# Fitting a nanobody to the sheet and loops of a PilZ domain

How do you cover exposed aromatic rings without leaving the charged groups around them buried and unpaired? That is the problem at this site on a PilZ domain-containing protein from a Nitrospirota bacterium, where strands carrying phenylalanine and tryptophan run beside acidic and basic side chains and polar loops.

Target sequence: MREELRSTSAEEEALMDLRKIPRIRVHFRSFFSTSHQDGEGAVTDLSTKGCKIVSDRLVQPNTELEVWFFLPDHDRPLKVQLAEVRWTWGRDFGLEFLTMRSEDRDRIGQVLQDQEIGPRV

Starting nanobody: QVQLQESGGGLVQAGGSLRLSCAASGRTISNYNIGWFRQAPGKEREFVATIISSGGSTYYTDSVKGRFTISRDNAKNTVYLQMNSLKPDDTAVYYCAALPRSFTIIRNEGWYIYWGQGTQVTVSS

A model of the two together, with the target as the first chain:
């Protein structure tokens, strides 16, 4: 659904665009590292700009972290060099990806395309 | 957030021994499987040994079994590789690396997320 934006602010339009980015359901393991702790979790949705993680480790909004995604059919983890916690809910938290290498960004795009094309065997 | 620093490399005659150390800082190594890899000039980096965080099980590549022993000292946050009966073919840069403890693909270097800078081991004939 395409929302009509009545604000002319470039910042408001960028925020609206982020909310429109499609997310797909996924299920793979992750490892994340903040300045204070390391943790493991499951990635339960993914887009080109962010993800949701379920973890026994509690994090706070605005925490910056590195995160690795361990995809079952890949031979090495996918790394997001820098992400930020945007929200938390119980054991869930949402990340926005801030910095990643172009090759890892391309790999996320391929994951999203593969999940969208059809049923997996 | 984990920094790994290898030490203990050097020049040794064939049949001699060296002990490599992998000192960790930033986090305790008790949450990681710690592996040693080596890279000889002109060759791909290869698995040498890993020690598992829980239970302390150890695994080795065939060419070092019986000669190398990996061990862990959690109080010093350090993993060691004792290398005995060294051969010229053991000449390489040795790297330690960390794998989160819940991941079991211990022989594939691509899954290790933290790496040291390496220490040179040279075995002369």
């Amino acid at each position: 659904m395409r929302e009509e934006l009545r604000s002319t602010s470039a910042e408001e339009e960028a925020l609206m665009d982020l909310r429109k980015i499609p997310r797909i359901r996924v299920h793979f393991r992750s490892f994340f590292s903040t300045s204070h702790q390391d943790g493991e979790g499951a990635v339960t949705d993914l887009s080109t700009k962010g993800c949701k993680i379920v973890s026994d480790r509690l994090v706070q909004p605005n925490t910056e972290l590195e995160v690795w995604f361990f995809l079952p059919d890949h031979d090495r983890p996918l790394k997001v060099q820098l992400a930020e916690v945007r929200w938390t809910w119980g054991r869930d938290f949402g990340l926005e990806f801030l910095t990643m290498r172009s090759e890892d960004r391309d790999r996320i795009g391929q994951v999203l395309q593969d999940q969208e094309i059809g049923p997996r065997v | 957030q984990v920094q790994l620093q290898e030490s203990g490399g050097g020049l040794v005659q064939a049949g001699g021994s060296l002990r490599l150390s992998c000192a960790a800082s930033g986090r305790t190594i008790s949450n990681y499987n710690i592996g040693w890899f080596r890279q000889a000039p002109g060759k791909e980096r290869e698995f040498v040994a890993t020690i598992i965080s829980s239970g302390g099980s150890t695994y080795y590549t065939d060419s070092v079994k019986g000669r190398f022993t990996i061990s862990r000292d959690n109080a010093k946050n350090t993993v060691y590789l004792q290398m005995n009966s060294l051969k010229p073919d053991d000449t390489a840069v040795y790297y330690c690396a960390a794998l989160p403890r819940s991941f079991t693909i211990i022989r594939n270097e691509g899954w290790y997320i933290y790496w040291g800078q390496g220490t040179q081991v040279t075995v002369s004939s």

The structures, and whether each mutation helps or hurts binding, come from computation and have not been checked by experiment. Numbering is sequential along each chain and follows no antibody scheme. Each mutant is built from and compared with the incumbent, the best design so far.

## 1. I105R

Ile105, in CDR3, has no stable contact with the target. With arginine there, predicted affinity rises, and this mutant becomes the incumbent. Arg105 hydrogen-bonds to the backbone of target Pro72, so the gain probably comes from a long donor side chain reaching a loop that isoleucine cannot use.

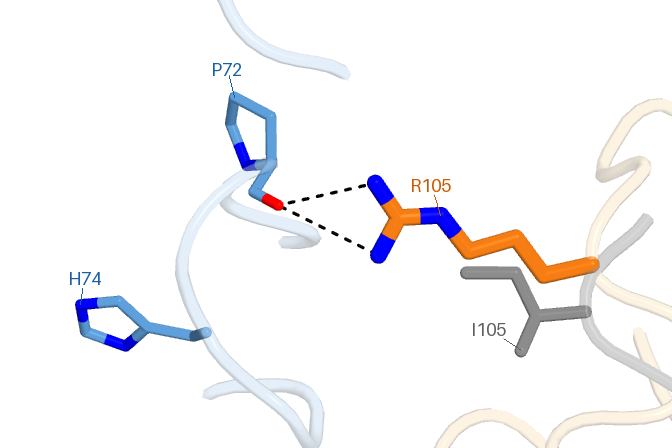
I105R near target Pro72 and His74, with the old side chain gray, the new one orange and target residues blue. Dashes in these pictures mark polar contacts in a single prediction; some don't hold up in repeat predictions, and the text doesn't count them.

## 2. G110F+W111E

In CDR3, Gly110 only grazes target Asp75, Arg76 and Pro77, while Trp111 rests on target Phe70. The pair is predicted to be damaging and is dropped. Phe110 lies against target Asp75 and Arg76, and Glu111 forms a salt bridge with target Arg29 while still touching Phe70. Binder Tyr114 leaves target Trp68. Either mutation could be responsible.

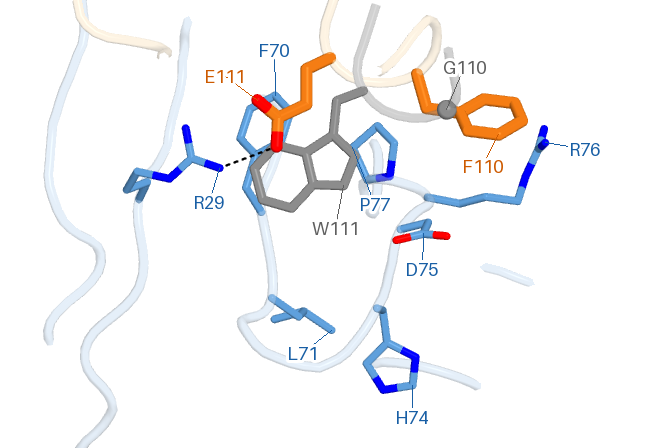
G110F+W111E with target Arg29, Phe70, Asp75 and Arg76.

## 3. W111E

Here only Trp111, the partner of target Phe70, changes. Predicted affinity is lower, so tryptophan stays. Glu111 pairs with target Arg29 but loses Phe70, and binder Arg105 ends up near the like-charged Arg29. An exposed salt bridge seems a poor trade for a large ring covering a hydrophobic surface.

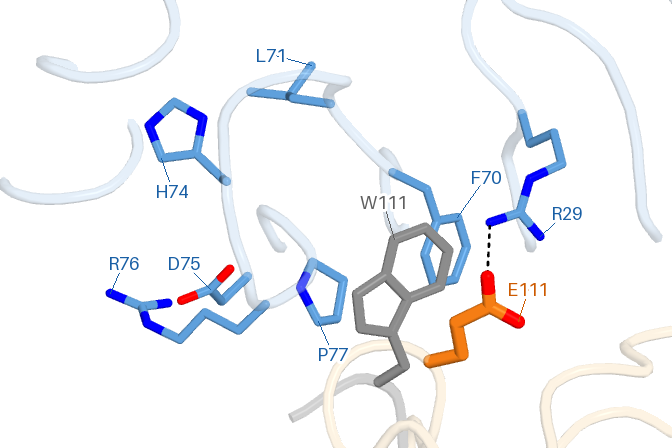
W111E with target Arg29, Phe70 and the loop from His74 to Pro77.

## 4. P100L+Y114F

Near opposite ends of CDR3, Pro100 touches target Phe31 and Tyr114 touches target Trp68. The predicted effect is negative, and neither mutation is kept. Leu100 spreads over target Phe31, Glu40 and Phe70, and Phe114 meets Phe31 and Trp68, but binder Tyr32 loses Phe31. The added contacts may come at the price of crowding a neighbor.

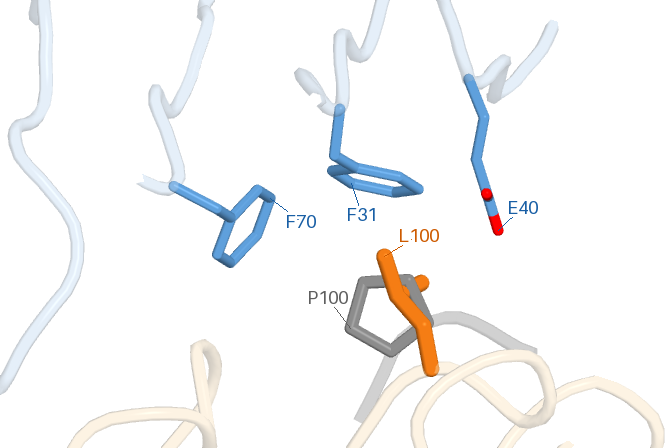
P100L among target Phe31, Glu40 and Phe70.

## 5. R27Y+R101F

Arg27, in CDR1, forms a salt bridge with target Asp38, leans on Gln37 and hydrogen-bonds to the Thr34 backbone. Arg101, in CDR3, just brushes target Glu40. Predicted affinity falls sharply, and the incumbent stands. Tyr27 bonds to the target backbone from Thr34 to His36 but cannot replace the salt bridge, and Phe101 gains nothing. Removing positive charge beside acidic residues is a plausible cause, though the two mutations are not separated.

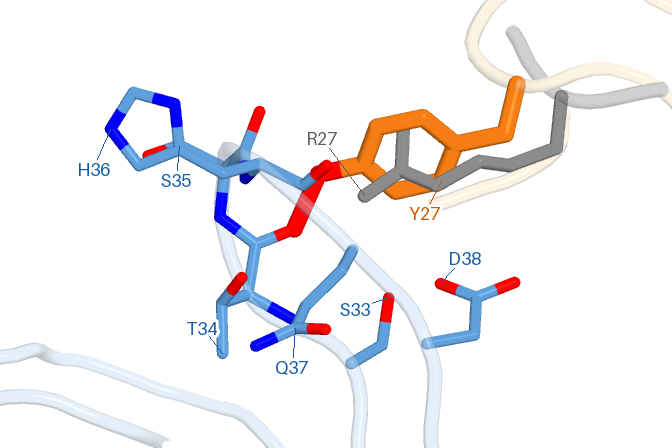
R27Y beside target residues Ser33 through Asp38.

## 6. F103L+T104D

Phe103, in CDR3, lies against target Arg29, Glu40 and Phe70, while Thr104 has no lasting partner. This pair is expected to enhance affinity greatly, and both mutations join I105R in the incumbent. Leu103 keeps target Arg29 and Phe70, and Asp104 remains unengaged. Elsewhere, binder Pro100 reaches target Phe70 and binder Trp111 bonds to the backbone of target His74. The smaller leucine may let CDR3 settle more snugly, but the aspartate could also contribute through charge or loop shape.

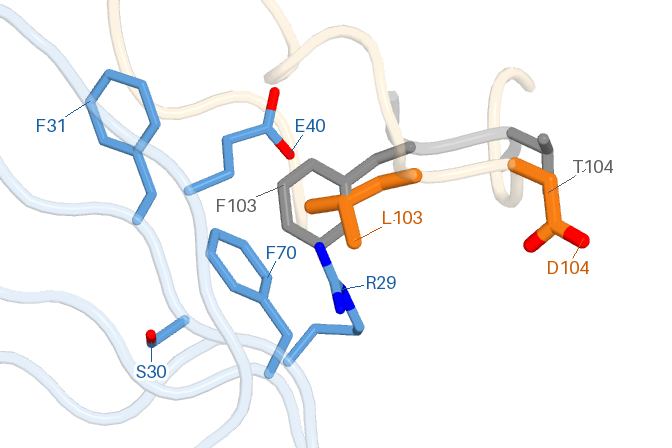
F103L+T104D with target Arg29, Phe31, Glu40 and Phe70.

## 7. W111L+I113V

Trp111 now touches target Phe70 and Arg76 and bonds to the His74 backbone. Ile113, also in CDR3, spans target Phe31, Trp68 and Phe70. Shrinking both is expected to reduce affinity, and the mutant is set aside. Leu111 retains only target Phe70, which Val113 no longer reaches, and binder Arg105 trades its bond to target Pro72 for a salt bridge with Asp75. Thinner coverage of the aromatic patch is the likely cost.

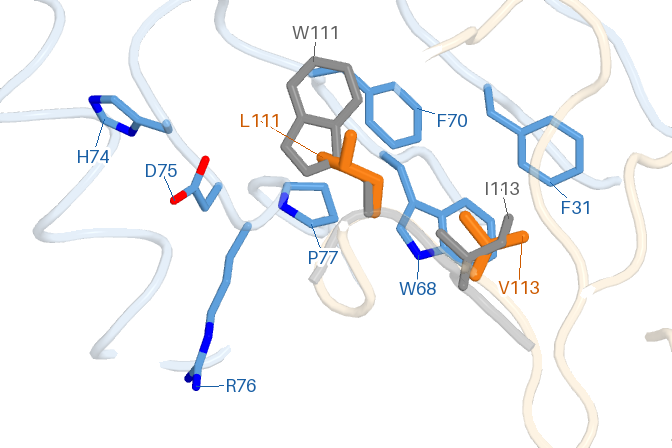
W111L+I113V with target Phe31, Trp68, Phe70, His74 and Arg76.

## 8. Y32L

Tyr32, in CDR1, sits against target Phe31 and hydrogen-bonds to Asp38. Leucine is predicted to be tolerated, with no clear gain, so tyrosine is retained. Leu32 keeps the Phe31 contact without the hydrogen bond, while binder Arg27 picks up bonds to the backbone of target Ser35 and Gln37. The hydroxyl appears dispensable, or at least replaceable by contacts nearby.

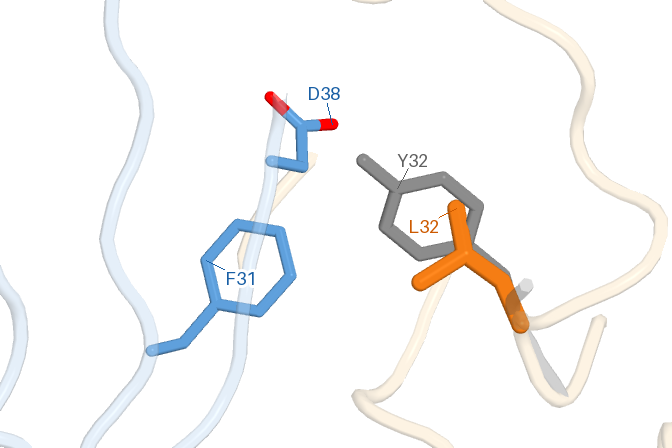
Y32L next to target Phe31 and Asp38.

## 9. Y114V

In the incumbent, Tyr114 lies against target Phe31 and Trp68. Predicted affinity falls with valine, which is not adopted. Val114 makes no consistent target contact, suggesting that being hydrophobic is of little use here without the length to reach the rings.

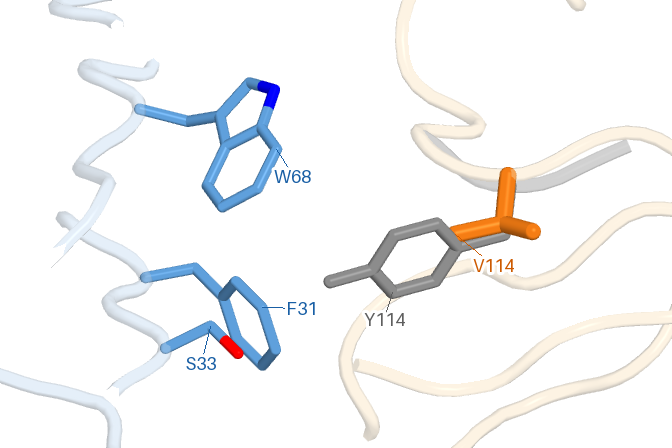
Y114V with target Phe31, Ser33 and Trp68.

## 10. G110D+I113P

Gly110 skims the target loop at Asp75 to Pro77, and Ile113 covers target Phe31, Trp68 and Phe70. The predicted effect is strongly negative, and both mutations are discarded. The mutant cannot be placed reliably on the target, so there are no contacts to interpret. Proline might distort the CDR3 backbone, and aspartate might repel target Asp75.

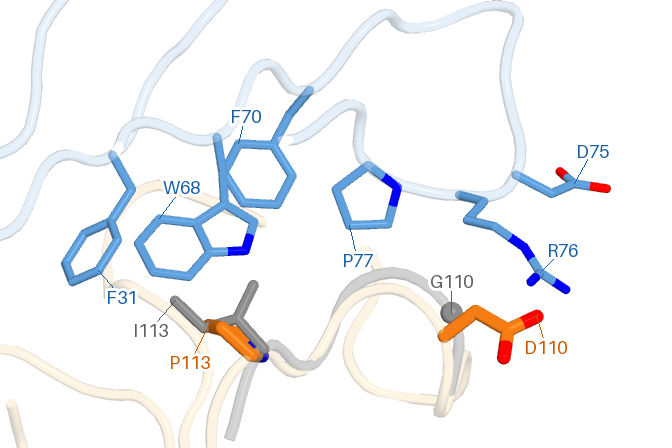
G110D+I113P with target Phe31, Trp68, Phe70 and Asp75 through Pro77.

## 11. Y32I+G110F

Tyr32 engages target Phe31 and Asp38, while Gly110 sits at the fringe of the target's Asp75 loop. Predicted affinity is much lower, leaving the incumbent unchanged. Phe110 meets target Arg76, but Ile32 loses touch with the target, and binder Arg27 loses its bond to target Thr34. Unlike leucine, isoleucine branches next to the backbone, which may unsettle CDR1, although this pair alone cannot assign the blame.

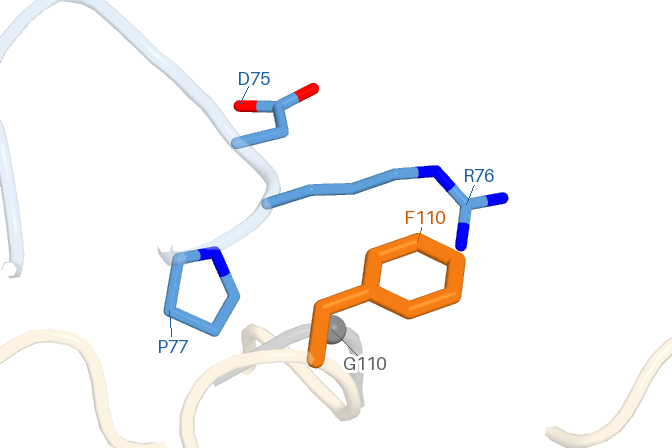
G110F beside target Asp75, Arg76 and Pro77.

## 12. S102R

Ser102, in CDR3, hydrogen-bonds to target Glu40 through both backbone and side chain. Predicted affinity is essentially unchanged by arginine, and serine stays. Binder Arg102 and Arg101 both form salt bridges with target Glu40, and the Arg102 backbone bonds to target Arg29. The new ion pairs probably just offset the lost hydrogen bonds and the cost of shedding water.

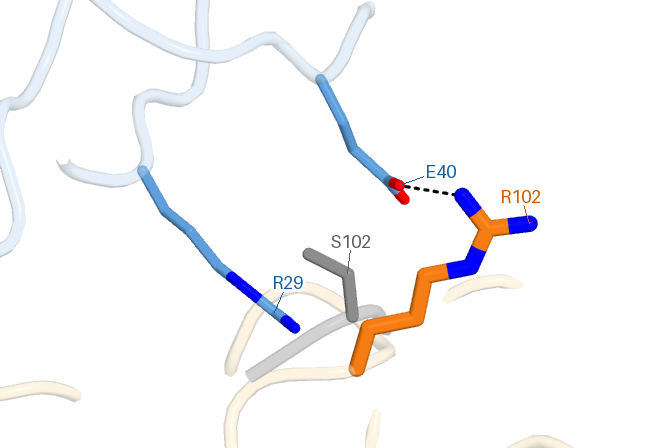
S102R with target Arg29 and Glu40.

## 13. P100K

Pro100 nestles against target Phe31 and Phe70. Lysine is predicted to be severely damaging and is rejected. No trustworthy bound arrangement emerges, so any explanation is tentative: the mutation puts a charge against aromatic rings and removes proline's restraint on the loop.

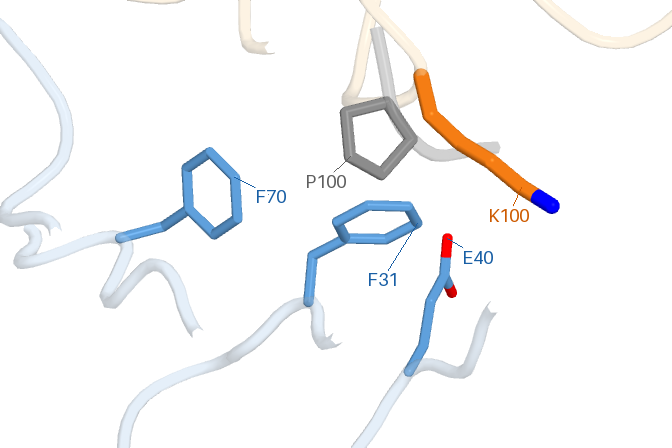
P100K with target Phe31, Glu40 and Phe70.

## 14. G110F

Gly110, in only glancing contact with target Asp75, Arg76 and Pro77, now changes alone. The mutation is predicted to be advantageous and enters the incumbent. Phe110 takes over target Arg76 from binder Trp111. Binder Asn108 and Trp111 bond to the backbone of target Asp75, with Trp111 releasing target His74. A ring lying along an arginine, helped by those backbone bonds, plausibly explains the gain. It also points to W111E and Y32I as the liabilities in mutants 2 and 11.

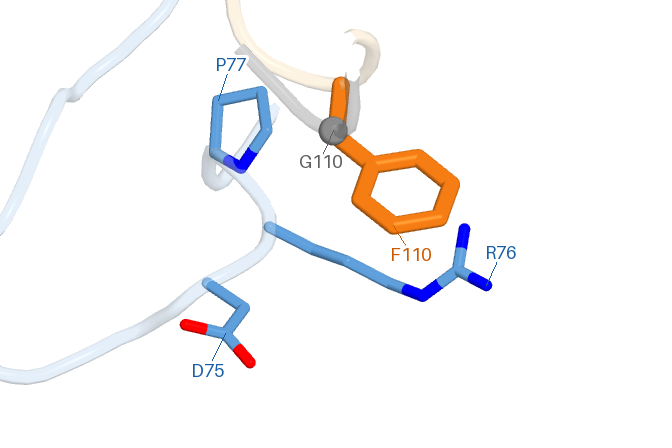
G110F with the target loop residues Asp75, Arg76 and Pro77.

## 15. P100L

Pro100 now contacts target Phe31 and Glu40. With leucine, predicted affinity falls steeply, so proline remains. Leu100 touches the same residues, but binder Tyr32 loses target Phe31, and the backbones of binder Arg101 and Ser102 lose their bonds to target Glu40. Taken with the lysine result, this suggests that proline's compact, rigid shape positions its neighbors.

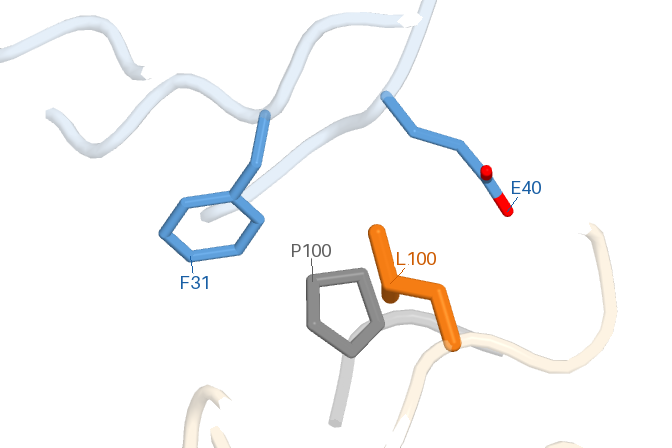
P100L against target Phe31 and Glu40.

## 16. R105L

Arg105 rests on target Pro72 and hydrogen-bonds to the backbone of Pro72 and His74. Leucine is expected to reduce affinity and is not kept. Like the original isoleucine, Leu105 finds no stable partner, supporting the idea that this position needs reach and hydrogen-bond donors.

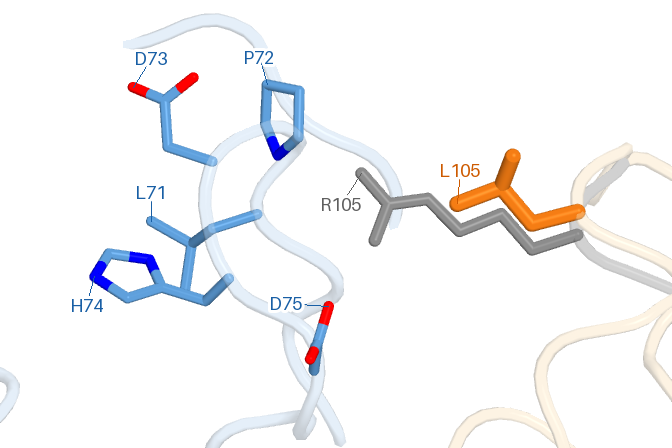
R105L beside target residues Leu71 through Asp75.

## What this target wants from a binder

The best design overall is mutant 14, carrying F103L+T104D+I105R+G110F. Its predicted affinity is much higher than that of the starting nanobody, and its interface is modelled with confidence.

Final sequence: QVQLQESGGGLVQAGGSLRLSCAASGRTISNYNIGWFRQAPGKEREFVATIISSGGSTYYTDSVKGRFTISRDNAKNTVYLQMNSLKPDDTAVYYCAALPRSLDRIRNEFWYIYWGQGTQVTVSS

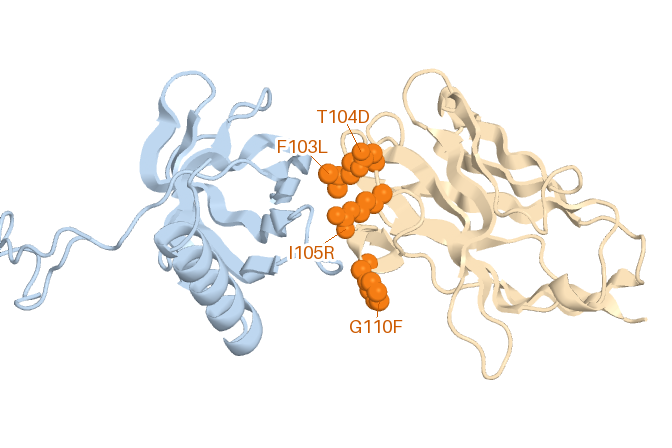
The whole final complex, with the target pale blue, the binder pale orange and side chains that differ from the start as orange spheres.

The predictions favor a closely fitted hydrophobic cover over target Phe31, Trp68 and Phe70. On the binder, that means large side chains at Trp111, Ile113 and Tyr114, compact Pro100, and tyrosine or leucine at position 32. Leu103 is favored together with Asp104, though their separate contributions are unknown.

Around that center, the predictions favor binder Arg105 donating hydrogen bonds to the target's Pro72 loop, and binder Phe110 lying against target Arg76. They also favor keeping the binder's Arg27 and Arg101 near target Asp38 and Glu40, with serine or arginine at binder position 102 to engage Glu40.

The changes to avoid, on these predictions, are leucine or lysine in place of Pro100, isoleucine at 32, glutamate at 111, aliphatic residues at 105, the G110D+I113P pair, and smaller side chains across 111, 113 and 114. New salt bridges alone bring no predicted gain in these mutants, so judge any new contact together with what its neighbors lose.